# Designing a minibinder for a MaoC-like domain-containing protein

The target was a bacterial MaoC-like domain-containing protein.

Target sequence: MKIGDEIPAICKTITQEKINRYADASGDYNPIHVDPEFAKNTMFKGTIGHGMMTLAYISEMMTNWLGSGWIYGGNMEVTFFAPTRPELSYAIKGKVVDKKEEAGKKVVECEIWCEDQDGNKVVAGKTSGQLLT

Starting binder sequence: FLRMLSVRANPRPLVPLEDDDDFDDLAVSVYKDDEGNIVIKFGGQTVTIPSSEKRASVVIDVTRNGRKVRLKIDVDRANNFITIEIDNFELR

A model of the two together, with the target as the first chain:
Amino acid sequence: MKIGDEIPAICKTITQEKINRYADASGDYNPIHVDPEFAKNTMFKGTIGHGMMTLAYISEMMTNWLGSGWIYGGNMEVTFFAPTRPELSYAIKGKVVDKKEEAGKKVVECEIWCEDQDGNKVVAGKTSGQLLT
Amino acid sequence: FLRMLSVRANPRPLVPLEDDDDFDDLAVSVYKDDEGNIVIKFGGQTVTIPSSEKRASVVIDVTRNGRKVRLKIDVDRANNFITIEIDNFELR
């Protein structure tokens, strides 16, 4: 693993069903996410995905790539730029930006982001995890 | 809009369910409501941080299926920054 290596990207189509399932898992039933009649009368003009749901996709990418080094030693730091919207597709991407040793452990640091089909960032930030050789 | 989220240890509960629900109910949600309050939902609990508070720290402990999980959230409105830490004490 080298600085500049790309993390294998994943593509997710956000559906209202998935948003509703995240509401069930999180307990977050804010009508902006789950009530189309309410949501269409907001500035978003429709339901939106949960911000934390997008972070779950980033976590999925990191789990696929780094496994236990992510799950037990992972850290994520992000900024939200836009909500996800139902029935649209998003790409979850990342790349290695640094490697260092902390307390005898190899740590990888990554840039990560979620972008829409036009390349506009929804979320961007950094992750770190333990490189388990 | 949220600028910052730090998630430590066991981020698996944040992964959405496609065709399977083998992930547990430790998902977290953090959002701003129409009044600018920060609302935190975790483990069946809801905590609201009023928009008047420029700095706040919240700790939520949940026991689920014999597992103890701690959610810690630090809010810094001046910097538009929220840190979220999830520690899993008994998942391992």
């Amino acid at each position: 693993m080298k600085i500049g290596d790309e993390i294998p990207a994943i593509c997710k189509t956000i559906t209202q069903e998935k948003i509703n399932r995240y509401a069930d898992a999180s307990g977050d039933y804010n009508p902006i996410h789950v009530d189309p009649e309410f949501a269409k009368n907001t500035m978003f003009k429709g339901t939106i995905g949960h911000g934390m749901m997008t972070l779950a996709y980033i976590s999925e990418m990191m789990t696929n790539w780094l496994g236990s080094g992510w799950i037990y030693g992972g850290n994520m730091e992000v900024t939200f730029f836009a909500p996800t919207r139902p029935e649209l597709s998003y790409a979850i991407k990342g790349k290695v930006v640094d490697k260092k040793e902390e307390a005898g452990k190899k740590v990888v640091e990554c840039e990560i982001w979620c972008e829409d089909q036009d390349g506009n960032k929804v979320v961007a930030g950094k992750t770190s995890g333990q490189l388990l050789t | 809009f949220l600028r910052m989220l730090s998630v430590r240890a066991n981020p698996r509960p944040l992964v959405p369910l496609e065709d399977d629900d083998d992930f547990d109910d430790l998902a977290v949600s953090v959002y701003k409501d129409d009044e600018g309050n920060i609302v935190i939902k975790f483990g069946g609990q809801t905590v609201t941080i009023p928009s008047s508070e420029k700095r706040a720290s919240v700790v939520i402990d949940v026991t689920r299926n014999g597992r103890k999980v701690r959610l810690k959230i630090d809010v810094d409105r001046a910097n538009n920054f929220i840190t979220i830490e999830i520690d899993n004490f008994e998942l391992r």

None of these binders was made or tested; their structures and binding outcomes were all predicted.

1. The Met4Ile design was predicted to associate with the target about as readily as the starting binder. Met4, in the binder's first strand, had formed a backbone hydrogen bond with target Val78, whereas isoleucine made no lasting contact. The contacts did not explain why that loss cost so little. Met4 stayed.

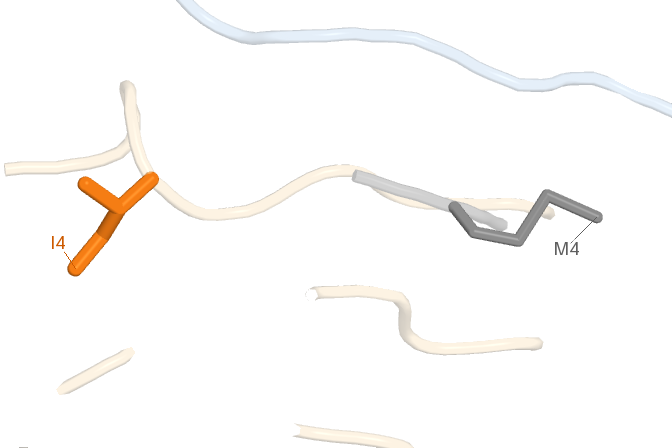
Met4Ile, with the old binder laid onto the new pose, the old side chain gray and the new one orange; target residues, otherwise blue, are too distant to appear. Here and below, any dashes link polar atoms that lie close in one sampled model; the discussion ignores those that don't recur across predictions.

2. From what the model said, Val7His + Ser29Gln likely diminished binding. Binder Val7, in the first strand, had paired its backbone with target Met76, while Ser29, in the second, had hydrogen-bonded to target Asp28. The variant could not be placed reliably on the target. The larger side chains may have crowded the interface, but neither could be blamed alone, and both were dropped.

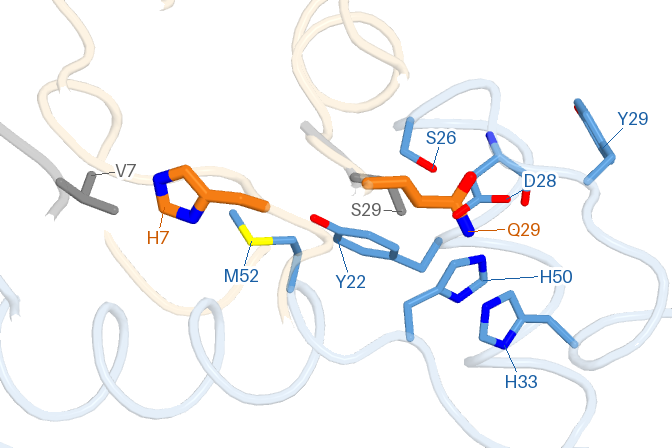
Val7His + Ser29Gln laid onto the earlier pose, with target residues including Tyr22, Asp28, His33 and Met52.

3. With Leu14Ile + Pro16Phe, binding held roughly steady, per the model. In this binder loop, position 14 traded target Met52 for Leu55 and Ser59 while keeping Ala56. Pro16 had rested against target Ala56 and Tyr57, but phenylalanine only grazed Ala56 and Glu60, so the bigger ring brought no extra packing. Neither change was kept.

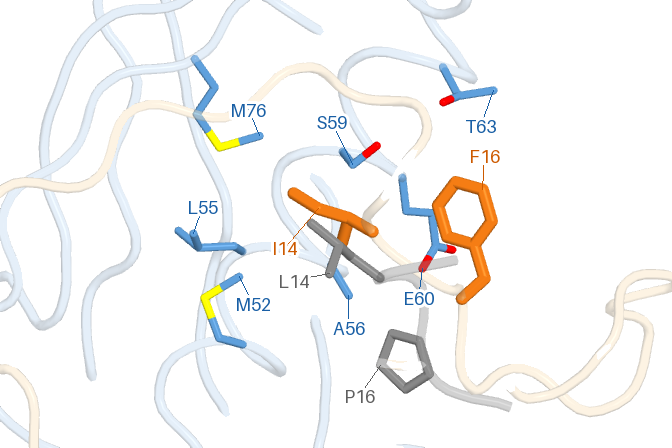
Leu14Ile + Pro16Phe beside target Met52, Leu55, Ala56, Ser59 and Glu60.

4. The Ala27Glu design was predicted to associate less readily than the starting binder. Ala27, in a binder loop, had nestled against target Tyr22, Ala25 and Ser26; with glutamate, no dependable bound arrangement emerged. A spot that suited a methyl group probably had little room for a long, charged side chain. Alanine remained.

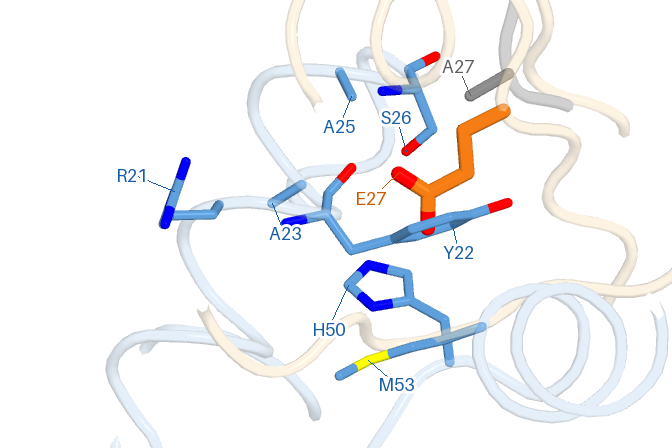
Ala27Glu laid onto the earlier pose, near target Arg21, Tyr22, Ala25 and Ser26.

5. According to the model, Tyr31Glu likely enhanced binding. On the binder's second strand, tyrosine had lain against target Asp28 and Asn30. Glutamate instead hydrogen-bonded to target His33, despite bringing its negative charge near Asp28. Farther away, binder Met4 gained a backbone hydrogen bond with target Phe80 and packing against Phe81, and binder Ser6 bonded to target Thr79. Together these gains may have outweighed the repulsion. This became the best design so far.

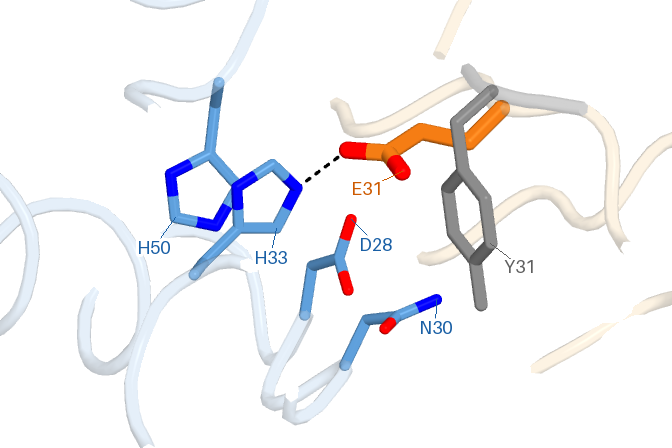
Tyr31Glu with target Asp28, Asn30, His33 and His50.

6. Leu5Val + Val30Arg was tried, and modelled binding dropped sharply. Both binder strand residues had made only glancing contacts, Leu5 with target Val78, Thr79 and Phe80, and Val30 with target Met52. The variant had no trustworthy placement. A charge near hydrophobic Met52, or disturbed binder strands, could have been responsible, but the changes were not separated. Both were discarded.

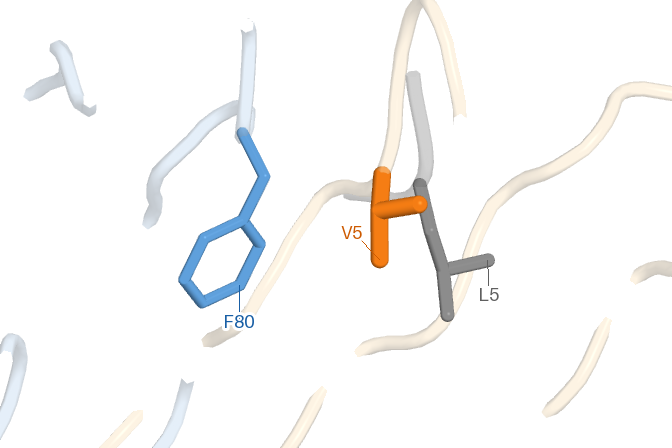
Leu5Val beside target Phe80.

7. The Pro11Trp + Glu31Asp design was expected to associate about as readily as the best design so far. Binder loop residue Pro11 had touched target Trp70, Ile71 and Gly74 and made a backbone hydrogen bond to Ser59; tryptophan leaned on target Leu55 instead. Aspartate stayed near target Asp28 but lost the His33 bond, and binder Leu2 and Met4 lost contacts around target Phe80 and Phe81. The even result was not obvious from these losses. Neither change was carried forward.

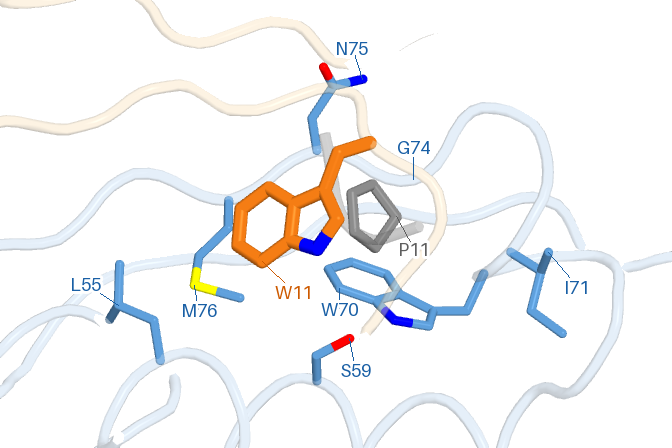
Pro11Trp among target Leu55, Ser59, Trp70, Ile71 and Gly74.

8. From what the model said, Phe1Met likely had little effect on binding. The binder's terminal phenylalanine had packed against target Phe44, Ala82 and Pro83, whereas methionine found no stable partner. Binder Leu2 also left target Phe80, and binder Asp21 lost a salt bridge to target Lys12. These contacts may have contributed little at this stage. Phe1 was retained.

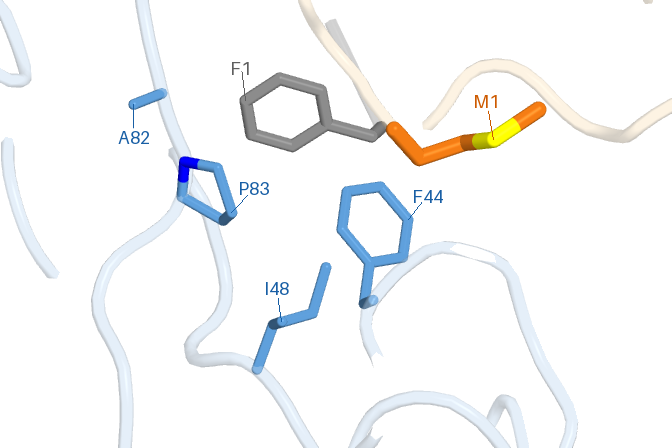
Phe1Met with target Phe44, Ile48, Ala82 and Pro83.

9. With Leu14Val + Leu26Ala, binding fell steeply, per the model. Of these binder loop residues, Leu14 had sat against target Leu55 and Ala56, while Leu26 had merely brushed target Ala25. Shortening both left the binder's position uncertain. Lost hydrophobic packing, at the interface or within the binder, was a plausible cause, though neither change was isolated. Both leucines stayed.

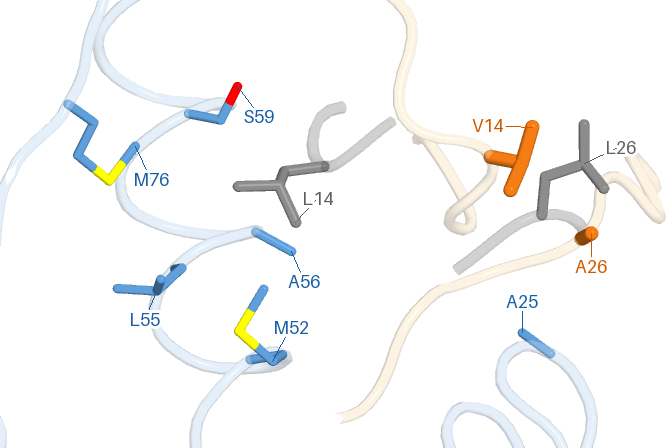
Leu14Val + Leu26Ala laid onto the earlier pose, with target Ala25, Met52, Leu55 and Ala56.

10. The Asn10Ser design was computed to associate about as readily as the best design so far. Asparagine, in a binder loop, had no consistent target contact, and serine only skimmed target Gly74. Swapping small polar residues at such a lightly engaged position apparently mattered little, and Asn10 remained.

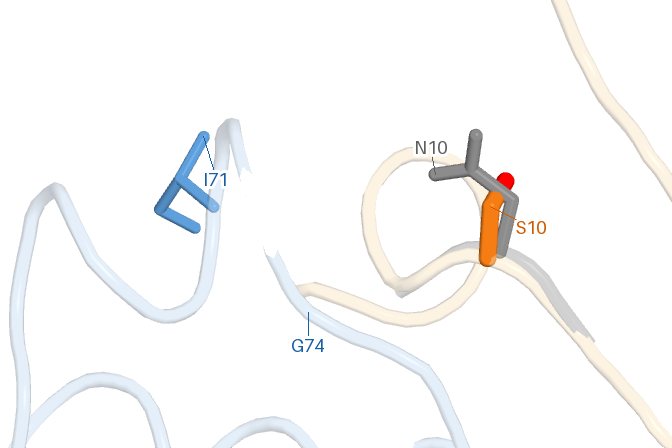
Asn10Ser near target Ile71 and Gly74.

11. The model indicated that Asp25Glu + Lys41Val likely enhanced binding. Binder loop position 25 remained in faint contact with target Ala25. On the third strand, Lys41 had formed a salt bridge with target Asp28; valine gave that up and packed against Gly27 and Asp28. Binder Asp21 also lost a hydrogen bond to target Tyr57. Exposed salt bridges compete with water, so compact packing may have been worth more, although credit could not be divided. Both changes were carried forward.

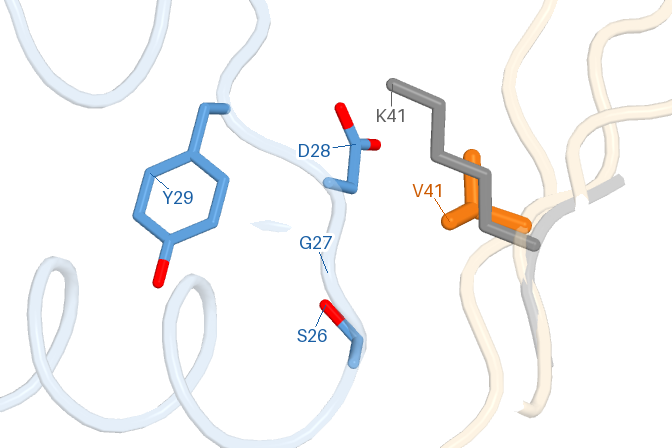
Lys41Val with target Ser26, Gly27, Asp28 and Tyr29.

12. Glu18Pro + Val28Pro was tried, and predicted binding rose. Binder position 18 made no persistent target contact before or after, and position 28 kept its backbone hydrogen bond to target Tyr22. The new interaction was a salt bridge from binder Asp20 to target Lys18. Proline restricts backbone motion, so either change might have steadied its loop in a useful shape. Both were kept.

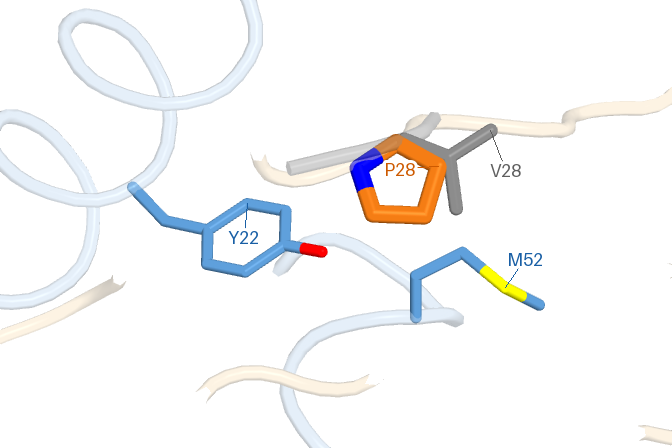
Val28Pro beside target Tyr22 and Met52.

13. The Ser6Thr design was predicted to associate more readily than the best design so far. Threonine preserved this first-strand position's hydrogen bond to target Thr79 and added packing against Glu77. Binder Phe1 also reached target Phe81, and binder Val7 reached target Met52. Threonine keeps serine's hydroxyl while adding a methyl group and favoring strand geometry, which probably suited this site. The change was adopted.

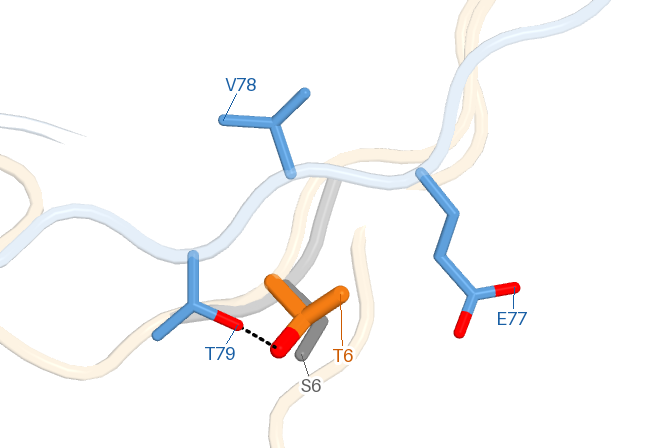
Ser6Thr alongside target Glu77, Val78 and Thr79.

14. From what the model said, Leu5Phe likely enhanced binding. Both residues paired the binder's first strand with the backbone of target Phe80, so direct contacts did not explain the gain. Elsewhere, binder Phe1 gained packing with target Phe80, and binder Arg12 and Val15 with target Ile71, while contacts with target Met76, Arg21 and Ala25 were lost. The ring may have adjusted how the binder sat. Phe5 was carried forward.

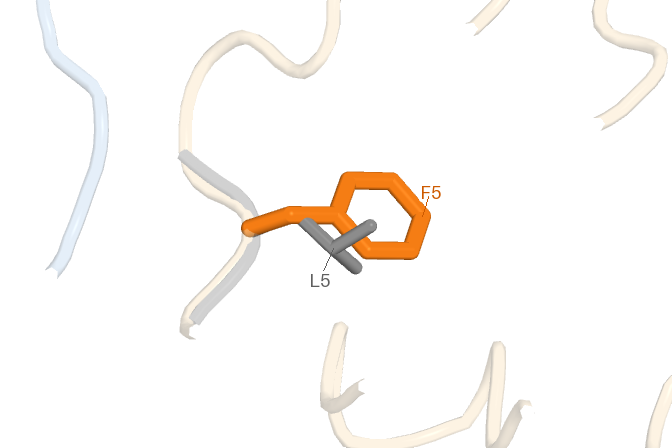
Leu5Phe, with no target residue near enough to be drawn.

15. With Ser29His, binding dropped sharply, per the model. Like serine, histidine hydrogen-bonded to and lay against target Asp28, and binder Glu31 even gained contacts with target His33. However, binder Val7 lost target Met52, and binder Leu14 lost its packing against target Ala56 and its backbone bond to Ser59. Fitting a ring onto the second strand may have levered these other parts away. Serine stayed.

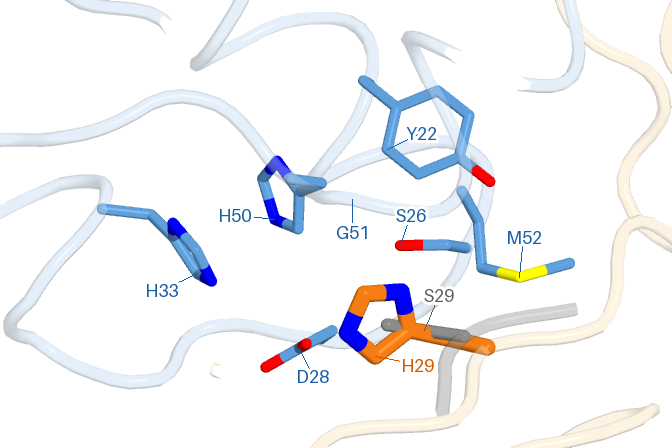
Ser29His among target Tyr22, Asp28, His33, His50 and Met52.

16. The Glu31Leu design was expected to associate less readily than the best design so far. By this stage, binder Glu31 hydrogen-bonded to the backbone of target Gly51. Leucine removed the like charge near target Asp28 but forfeited that bond, resting against Asn30 instead. The binder gained packing at target Tyr57, Ala25 and Ser26 and lost some at Ile71 and Thr63. As with the earlier tyrosine, this polar patch seemed to prefer an acidic side chain to a more hydrophobic one. Glu31 remained.

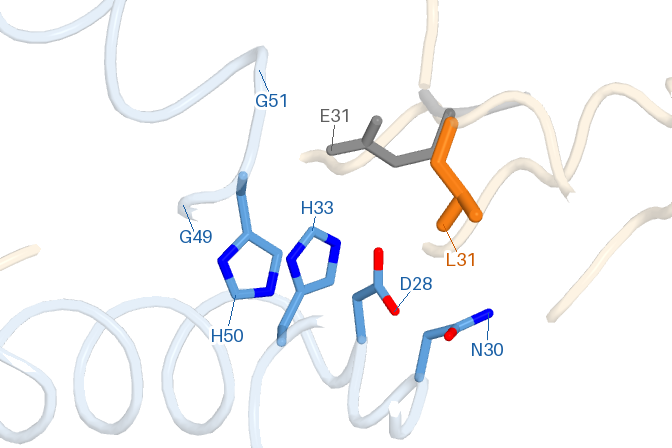
Glu31Leu with target Asp28, Asn30, His33 and Gly51.

17. According to the model, Arg3Asp likely diminished binding. Arginine, in the binder's opening loop, had only brushed target Phe80 and Phe81, and aspartate brushed Phe80 alone. Yet neighboring binder Met4 and Phe5 both lost their backbone bonds to target Phe80, and Met4 left target Phe81. New packing at target Asn75, Ala25 and Ser26 did not appear to compensate. Aspartate, a poor strand former, may have frayed the adjacent pairing. Arg3 was retained.

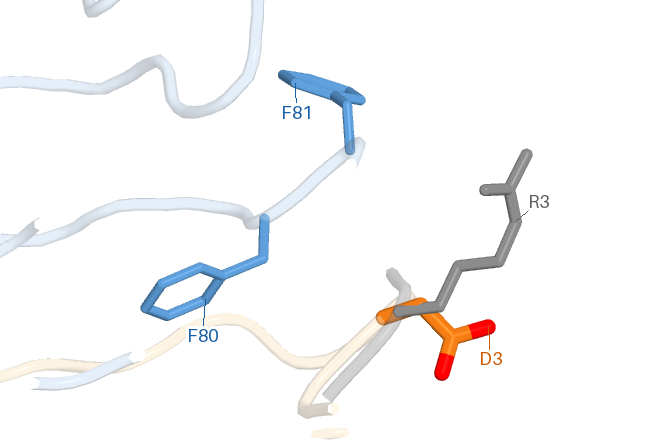
Arg3Asp beside target Phe80 and Phe81.

The best design overall was design 14, which combined Leu5Phe + Ser6Thr + Glu18Pro + Asp25Glu + Val28Pro + Tyr31Glu + Lys41Val. It was predicted to bind far better than the starting binder, with a confidently modelled interface.

Final binder sequence: FLRMFTVRANPRPLVPLPDDDDFDELAPSVEKDDEGNIVIVFGGQTVTIPSSEKRASVVIDVTRNGRKVRLKIDVDRANNFITIEIDNFELR

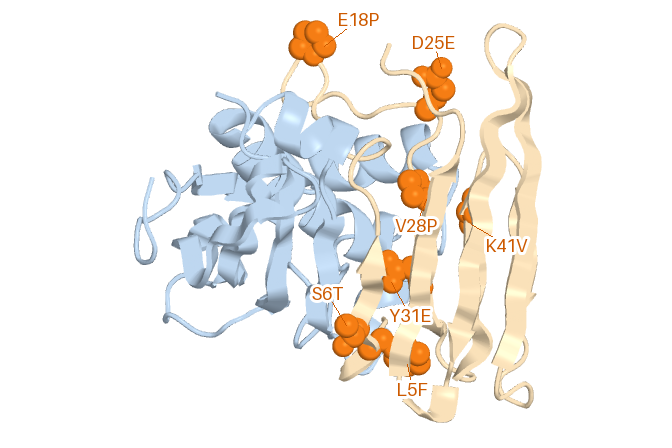
The whole final complex, with the target pale blue, the binder pale orange and side chains that differ from the start as orange spheres.

The predictions favored a binder whose first strand paired with the target's strand from Met76 to Phe80, through the backbones of binder Met4, Phe5, Val7 and Ala9. Phenylalanine was preferred to leucine at position 5, and threonine to serine at position 6, facing target Glu77 and Thr79. Hydrophobic packing surrounded this pairing: binder Val7 and Leu14 covered the patch of target Met52, Leu55 and Ala56, while binder Pro11 and Val15 met target Ile71.

Around target Tyr22 and Asp28, the predictions favored compact binder residues, with alanine at 27 and hydrogen-bonding serine at 29, plus an acidic residue at 31 despite the nearby like charge. Valine at 41 with glutamate at 25, and prolines at 18 and 28, were supported only as pairs. The changes to avoid were glutamate at 27, bulk at 29, leucine at 31 and aspartate at 3, along with shortening Leu14 and Leu26 together or combining Val5 with Arg30. Overall, the predictions favored side chains that fitted locally while leaving the strand pairing and the more distant packing intact.